Designing an antibody against a DUF3806 domain

How does a binder grip a surface where acidic side chains crowd around arginines and hydrophobic patches? Covering a charge costs it water, so polar contacts must be balanced against packing. The site here belongs to a DUF3806 domain-containing protein from Serinibacter arcticus.

Target: MPHISPLTDDVVGEILSVAPDGYARLGLIPEADPEEVLRAVEDVLHLHRRGGDELDRQDLITLGVVVGDVFVRNLGWEWANLTYPDGATAFAVLDETHAVGNQPMNWVYDIAGNANREIALVLGYNLVARGEWPPAQPGDALMLH

Starting antibody Fv: VH: QVQLVQSGGGLVKPGGSLRLSCAASGFHMELNDMSWIRQAPGKGLEWVSDILGFPDDLEYADFVKGRLTISRDNVKNSMYLHMNSLRVEDTAVYYCARNRLGKDVWGQGTLVTVSA VL: EIVMTQSPGTLSLSPGETATLSCRASQMLYNRFLAWYQQRRGQAPRLLIYGASNRATDTPDRFRGSGSGTDFILTISRLEPEDFAVYYCQYSLNSPWTFGQGTKLEIK

Predicted structure:
Amino acid sequence: MPHISPLTDDVVGEILSVAPDGYARLGLIPEADPEEVLRAVEDVLHLHRRGGDELDRQDLITLGVVVGDVFVRNLGWEWANLTYPDGATAFAVLDETHAVGNQPMNWVYDIAGNANREIALVLGYNLVARGEWPPAQPGDALMLH
Amino acid sequence: QVQLVQSGGGLVKPGGSLRLSCAASGFHMELNDMSWIRQAPGKGLEWVSDILGFPDDLEYADFVKGRLTISRDNVKNSMYLHMNSLRVEDTAVYYCARNRLGKDVWGQGTLVTVSA
Amino acid sequence: EIVMTQSPGTLSLSPGETATLSCRASQMLYNRFLAWYQQRRGQAPRLLIYGASNRATDTPDRFRGSGSGTDFILTISRLEPEDFAVYYCQYSLNSPWTFGQGTKLEIK
């Protein structure tokens, strides 16, 4: 079970500065329908897999920030820092109780680097929007993807 | 204002060690692709190492051979190049840089001189 | 492994003239990740052109990038004294940054 800590103001500021670049790349605004935003990210990742467009590492971070922002804006989830017993850290978006979440930058990065990883951002969002996830207690920070 | 400020260079004998520092302001390193690049006197630019926002995603040039290591301190918003077993061939100006398409930023450079 | 070869190695011109600098890649590049840098004596490199043809912030309009695929050109019109410097092409996709060896633009 990871230790959950808040993001520093500086990290929050950086996320807020990166997100507009991501929405602009997608031709969308943050107020767009969450499924439309996530579908647009999926389309970019599908095109990348077909060799039609290349993404550098900063592109992947930026798209991951957009994915996380969709959960924050539309489900009331929050950004957090997770620290695991082995010392590994990750940025996550967590539900209000910190029972479940995802690591959106890692999620996008894994999709881009692994042809076998399903591109299922819209599906993952829709499940949690309906309250469908495995059993978890408040504070578990169970990573769903 | 986006800026990278470097420190930590100097003169060291072969086999010695040095730590170079690179502090960021106006942005956070953790969400950016960061690199070290060096330039020997009178020579071109040579990539040394980079660190992507995830510490376990580190890459090094072949000539490094485990002698140079990159690290990042997210609290201080700084990254470091740890240099060990230094050779005369490592004499160069070392730059840190942020790779962000159209918004690349470079530090001012730090001279490392390795001389007997 | 991508190799980028710049030509000429040295270009000697006078202020007011036009410089043409070439960068050839060993394989097809995605233009989006091709950049040009200027380095004046004693200074850090400065981004001039990104995406092969887009001027970075504060790059004068006399600097123009062109080309695609394996062949890229930096053209500097109406050379000013501060333009006499070393120029590098650079490629940044999915790998450590790859630099050309540089073209020195020197005053005749």

All structures and binding effects below are computed, and none is a laboratory measurement. H: and L: mark the antibody's heavy and light chains, each numbered sequentially, and target residues have no prefix. Each round modifies the current lead, initially the starting design.

1. What follows from L:R32K with L:S95T? The arginine pairs with D59 and hydrogen-bonds to the E54 backbone, while the serine grazes R57. The result is a predicted loss. Lysine keeps the salt bridge but misses the backbone bond, perhaps for lack of arginine's branched tip, and threonine finds no steady partner.

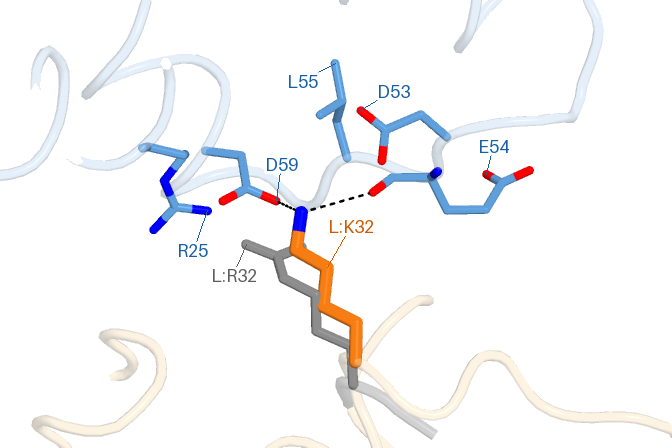
L:R32K near R25, E54 and D59, with the old side chain gray, the new one orange and target residues blue. Throughout, dashed lines are the polar contacts of just the one model drawn; the text goes by what most predictions agree on, which may be fewer bonds.

2. H:N99 brushes Q58, and L:F33 rests on E54 and D56. How do H:N99S and L:F33Y fare? Predicted binding is essentially unchanged, so the lead stays. Serine remains peripheral, and tyrosine adds hydrogen bonds to D59 and the E54 backbone, which may only repay the cost of displacing water.

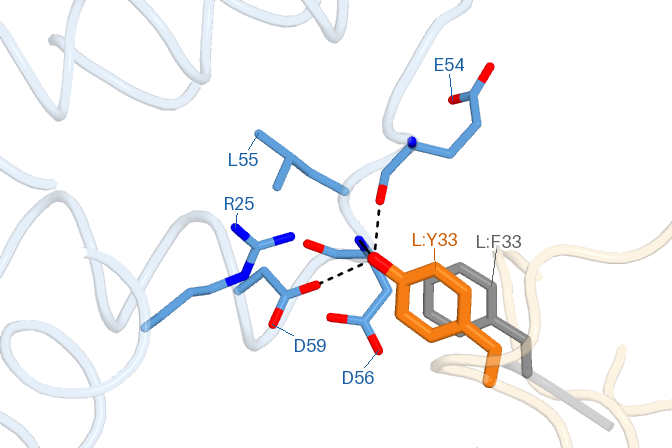
L:F33Y beside E54, D56 and D59.

3. What about H:F27Y and H:L52W, where phenylalanine skims E14 and leucine lies against R57, I61 and Y109? Neither gain nor loss is predicted. Tyrosine stays marginal, and tryptophan keeps only R57, so extra bulk seems to buy no extra packing.

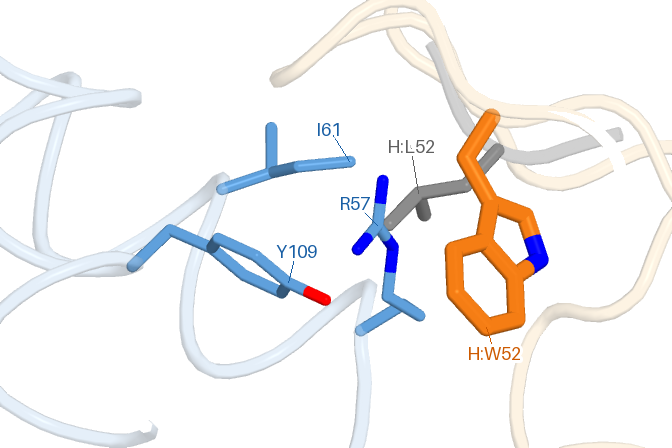
H:L52W with R57, I61 and Y109.

4. H:R100 forms salt bridges with E14 and D21. What happens when H:R100Y accompanies L:F33I, replacing the ring on E54 and D56? The prediction stays about level. The antibody shifts, tyrosine settles on V18, and isoleucine hardly reaches D56. New contacts, including H:H28 with D10, may offset those lost.

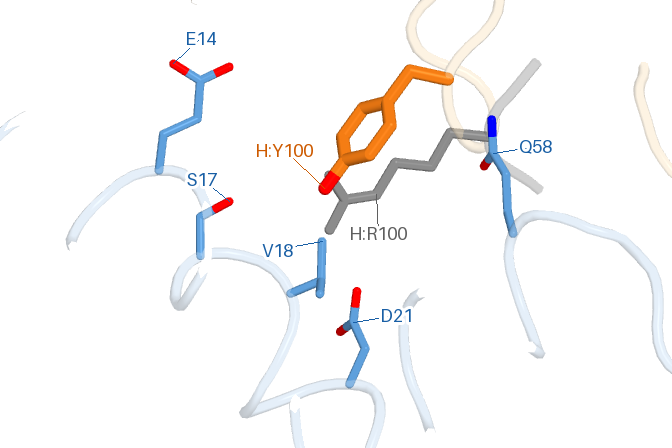
H:R100Y near E14, V18 and D21.

5. H:L31 nestles against E14, I15 and F91, its backbone bonded to Q58. How does H:L31I do alongside H:N99D, also near Q58? A loss is predicted. Isoleucine keeps the packing but drops the backbone bond, possibly because it branches closer to the main chain. The aspartate, which only grazes R57, may also suit this acidic region poorly.

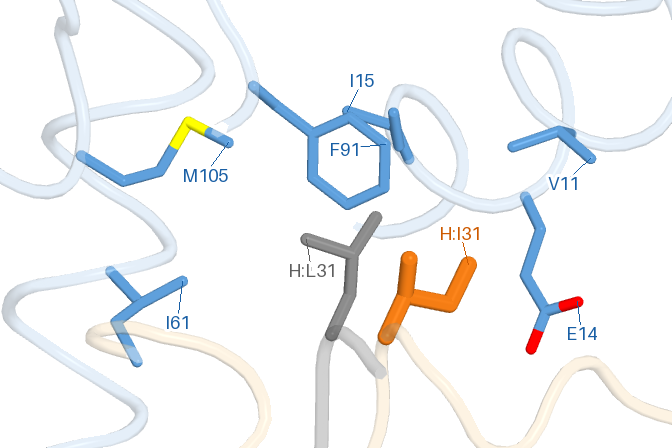
H:L31I among E14, I15 and F91.

6. H:E30 lies on F91, and H:N99 has only its faint Q58 contact. What do H:E30V and H:N99H bring? They give a predicted gain and become the current lead. Valine touches both V11 and F91, plausibly suiting these nonpolar neighbours better than a charge, and histidine hydrogen-bonds to D56. Either change could be responsible.

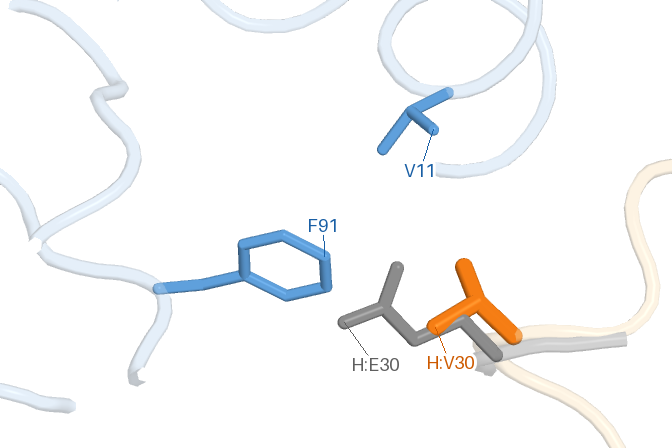
H:E30V beside V11 and F91.

7. H:L31 now touches I61 too, and L:F33 still covers E54 and D56. What is the effect of H:L31W with L:F33Y? The predicted loss is large. Tryptophan reaches V11, V65 and M105, but its backbone bond to Q58 disappears, as does the H:H99 bond to D56. Tyrosine, which adds hydrogen bonds, seemed harmless in round 2, so an oversized tryptophan is the likelier cause.

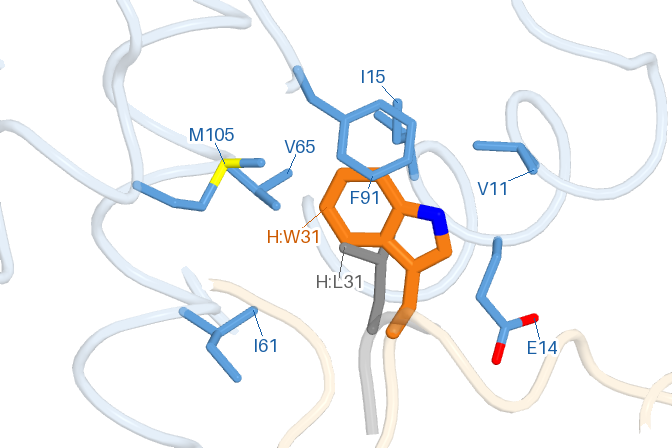
H:L31W among V11, I15, I61, V65, F91 and M105.

8. How does H:L31H, at the same largely nonpolar spot, combine with H:G53E, where glycine just meets I61? This pair produces a large predicted loss. No reliable binding arrangement emerges, so contacts cannot explain it, though polar groups may be unwelcome beside I15 and I61.

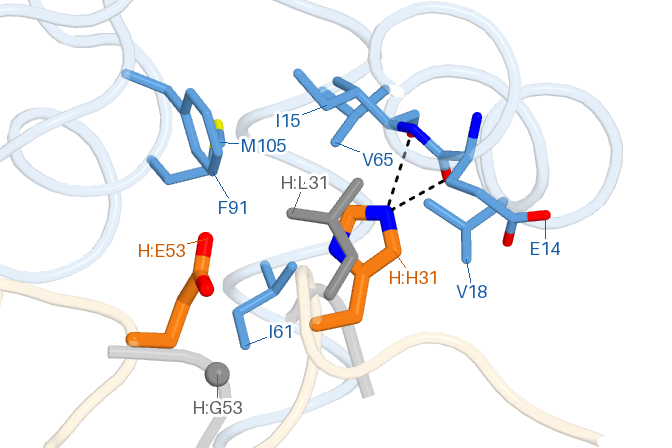
H:L31H and H:G53E near I15, I61 and F91.

9. L:Y30 packs against and hydrogen-bonds to E54, while L:L93 touches E54 and D56. Where do L:Y30N and L:L93F take the design? To a predicted gain, and both are carried forward. Asparagine keeps an E54 bond, and phenylalanine extends to L55. Broader coverage of this target loop may outweigh the lost bond between H:H99 and D56.

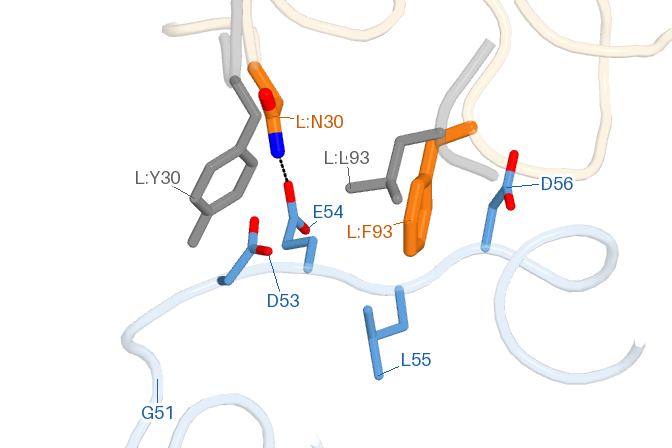
L:L93F and L:Y30N beside E54, L55 and D56.

10. H:M29 has no steady target contact, and H:P55 leans on Y109. What comes of H:M29K with H:P55N? The pair brings a predicted loss. Lysine finds no partner and asparagine scarcely reaches Y109. Either could disturb its own loop, but the contacts leave the cause unclear.

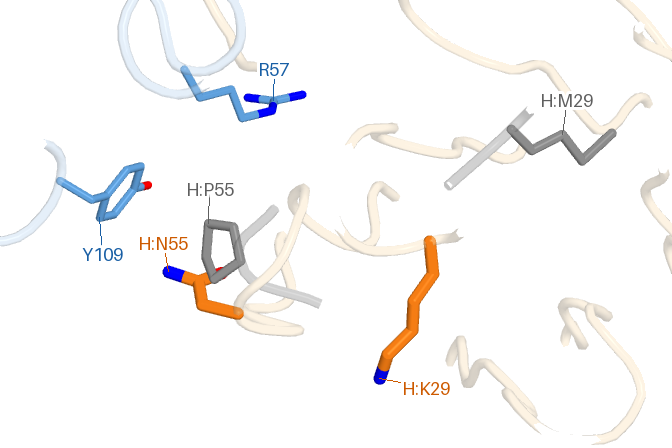
H:P55N and H:M29K, shown with R57 and Y109.

11. Suppose H:P55N, again replacing the proline on Y109, instead joins H:D33L, where aspartate pairs with R57? A gain is predicted, and both enter the current lead. The leucine's backbone bonds to Q58, while H:L52 and H:D57 engage Y109. With H:D50 still pairing with R57, the aspartate may have been dispensable. Round 10 points toward leucine as the helpful change, without isolating it.

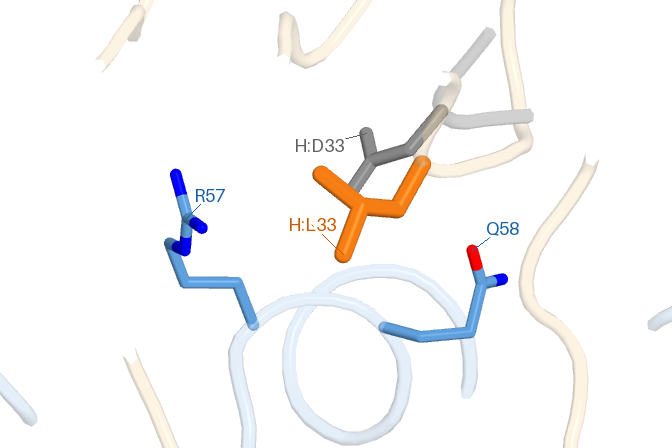
H:D33L beside R57 and Q58.

12. H:L31 contacts E14, I15, I61 and Q58, and L:R32 lies against R25 and pairs with D59. How do H:L31W and L:R32S perform? The model predicts a large loss. Tryptophan reaches as far as W79 but again lacks the Q58 bond, serine makes no lasting contact, and H:R100 parts from E14. Crowding and lost charge pairing probably both contribute.

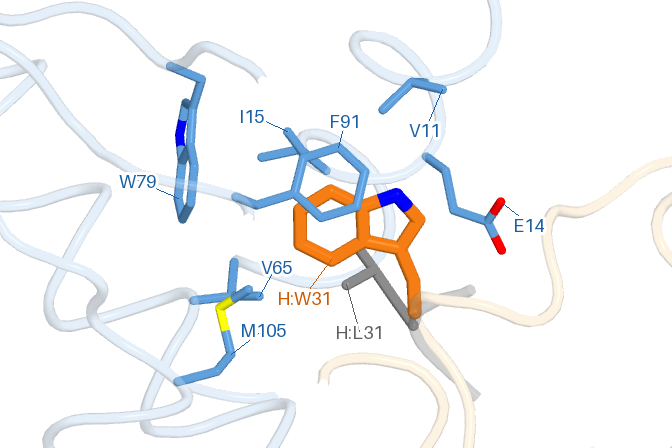
H:L31W among I15, V65, W79, F91 and M105.

13. H:R100 engages E14, S17, D21 and Q58, while L:F93 spans G52, D53, L55 and D56. What do H:R100D and L:F93L do? They yield a predicted loss. Aspartate faces the like charge of D21, and leucine touches only E54 and D56. Since round 4 tolerated a neutral replacement, repulsion may matter more than the missing salt bridges.

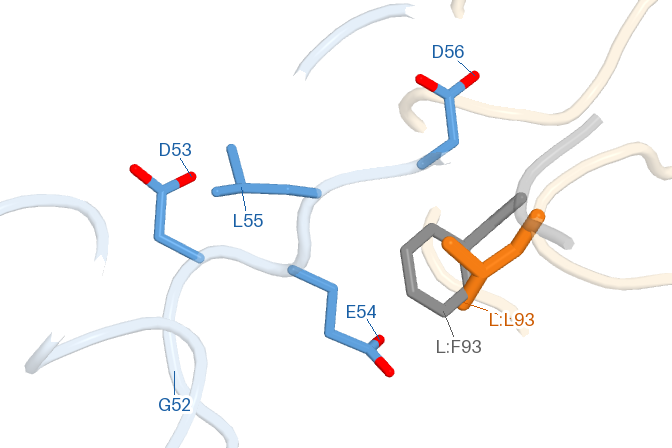
L:F93L along the target loop from G52 to D56.

14. L:F33 lies over E54, L55 and D56, sharing that loop with L:F93. What results from L:F33Y with L:F93M? Predicted binding holds roughly steady, and the lead is kept. Tyrosine again adds hydrogen bonds, while methionine covers D53 through D56, suggesting that reach matters more than aromaticity at L:93.

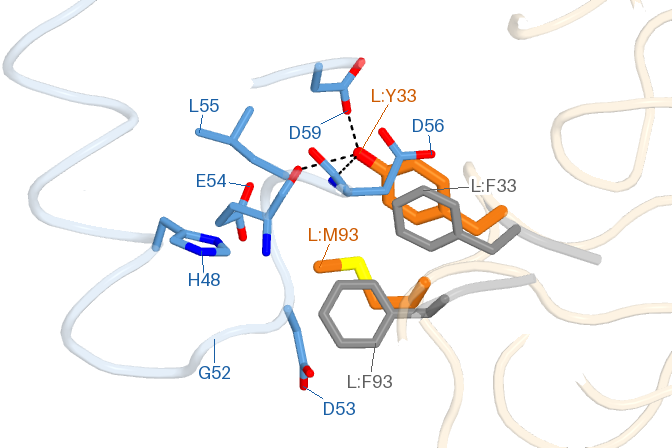
L:F93M and L:F33Y near D53, E54, L55, D56 and D59.

15. H:D50 pairs with R57, and H:D57 touches and hydrogen-bonds to Y109. What is the verdict on H:D50A with H:D57I? It is a predicted loss. Alanine loses contact, and isoleucine packs on Y109 without the bond. H:E59 takes over pairing with R57, apparently without compensating fully.

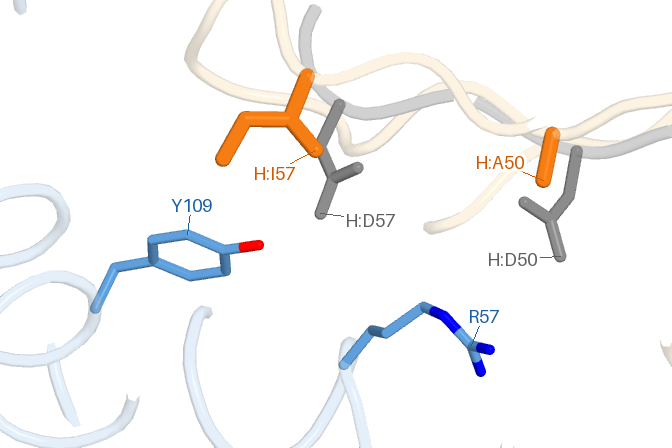
H:D57I and H:D50A beside R57 and Y109.

The best design is the lead from round 11, carrying H:E30V, H:D33L, H:P55N, H:N99H, L:Y30N and L:L93F. It shows a large predicted gain over the start, with a confidently modelled interface.

Final design: VH: QVQLVQSGGGLVKPGGSLRLSCAASGFHMVLNLMSWIRQAPGKGLEWVSDILGFNDDLEYADFVKGRLTISRDNVKNSMYLHMNSLRVEDTAVYYCARHRLGKDVWGQGTLVTVSA VL: EIVMTQSPGTLSLSPGETATLSCRASQMLNNRFLAWYQQRRGQAPRLLIYGASNRATDTPDRFRGSGSGTDFILTISRLEPEDFAVYYCQYSFNSPWTFGQGTKLEIK

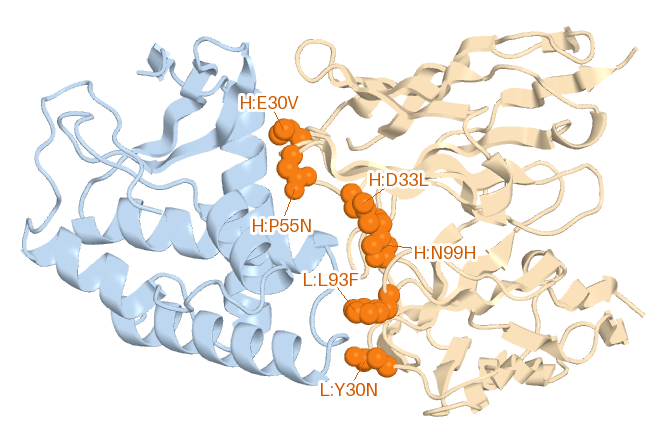
The final complex, with the target pale blue, the binder pale orange and changed side chains as orange spheres.

What does this target want? With the caution that changes came in pairs, the predictions favor leucine at H:31, beside I15 and I61 with its backbone bonded to Q58, and a small nonpolar residue at H:30 against V11 and F91. H:L52 and H:F54 cover I61 and Y109, and a large hydrophobic side chain at L:93 suits the G52 to D56 loop.

Around this packing, they favor arginine at L:32 for D59, basic residues at H:100 and H:103 facing D21, and aspartates at H:50 for R57 and H:57 for Y109, while H:33 can be nonpolar. They argue against tryptophan, histidine or isoleucine at H:31, an acid at H:100, and adding bulk or hydrogen bonds merely to make more contacts.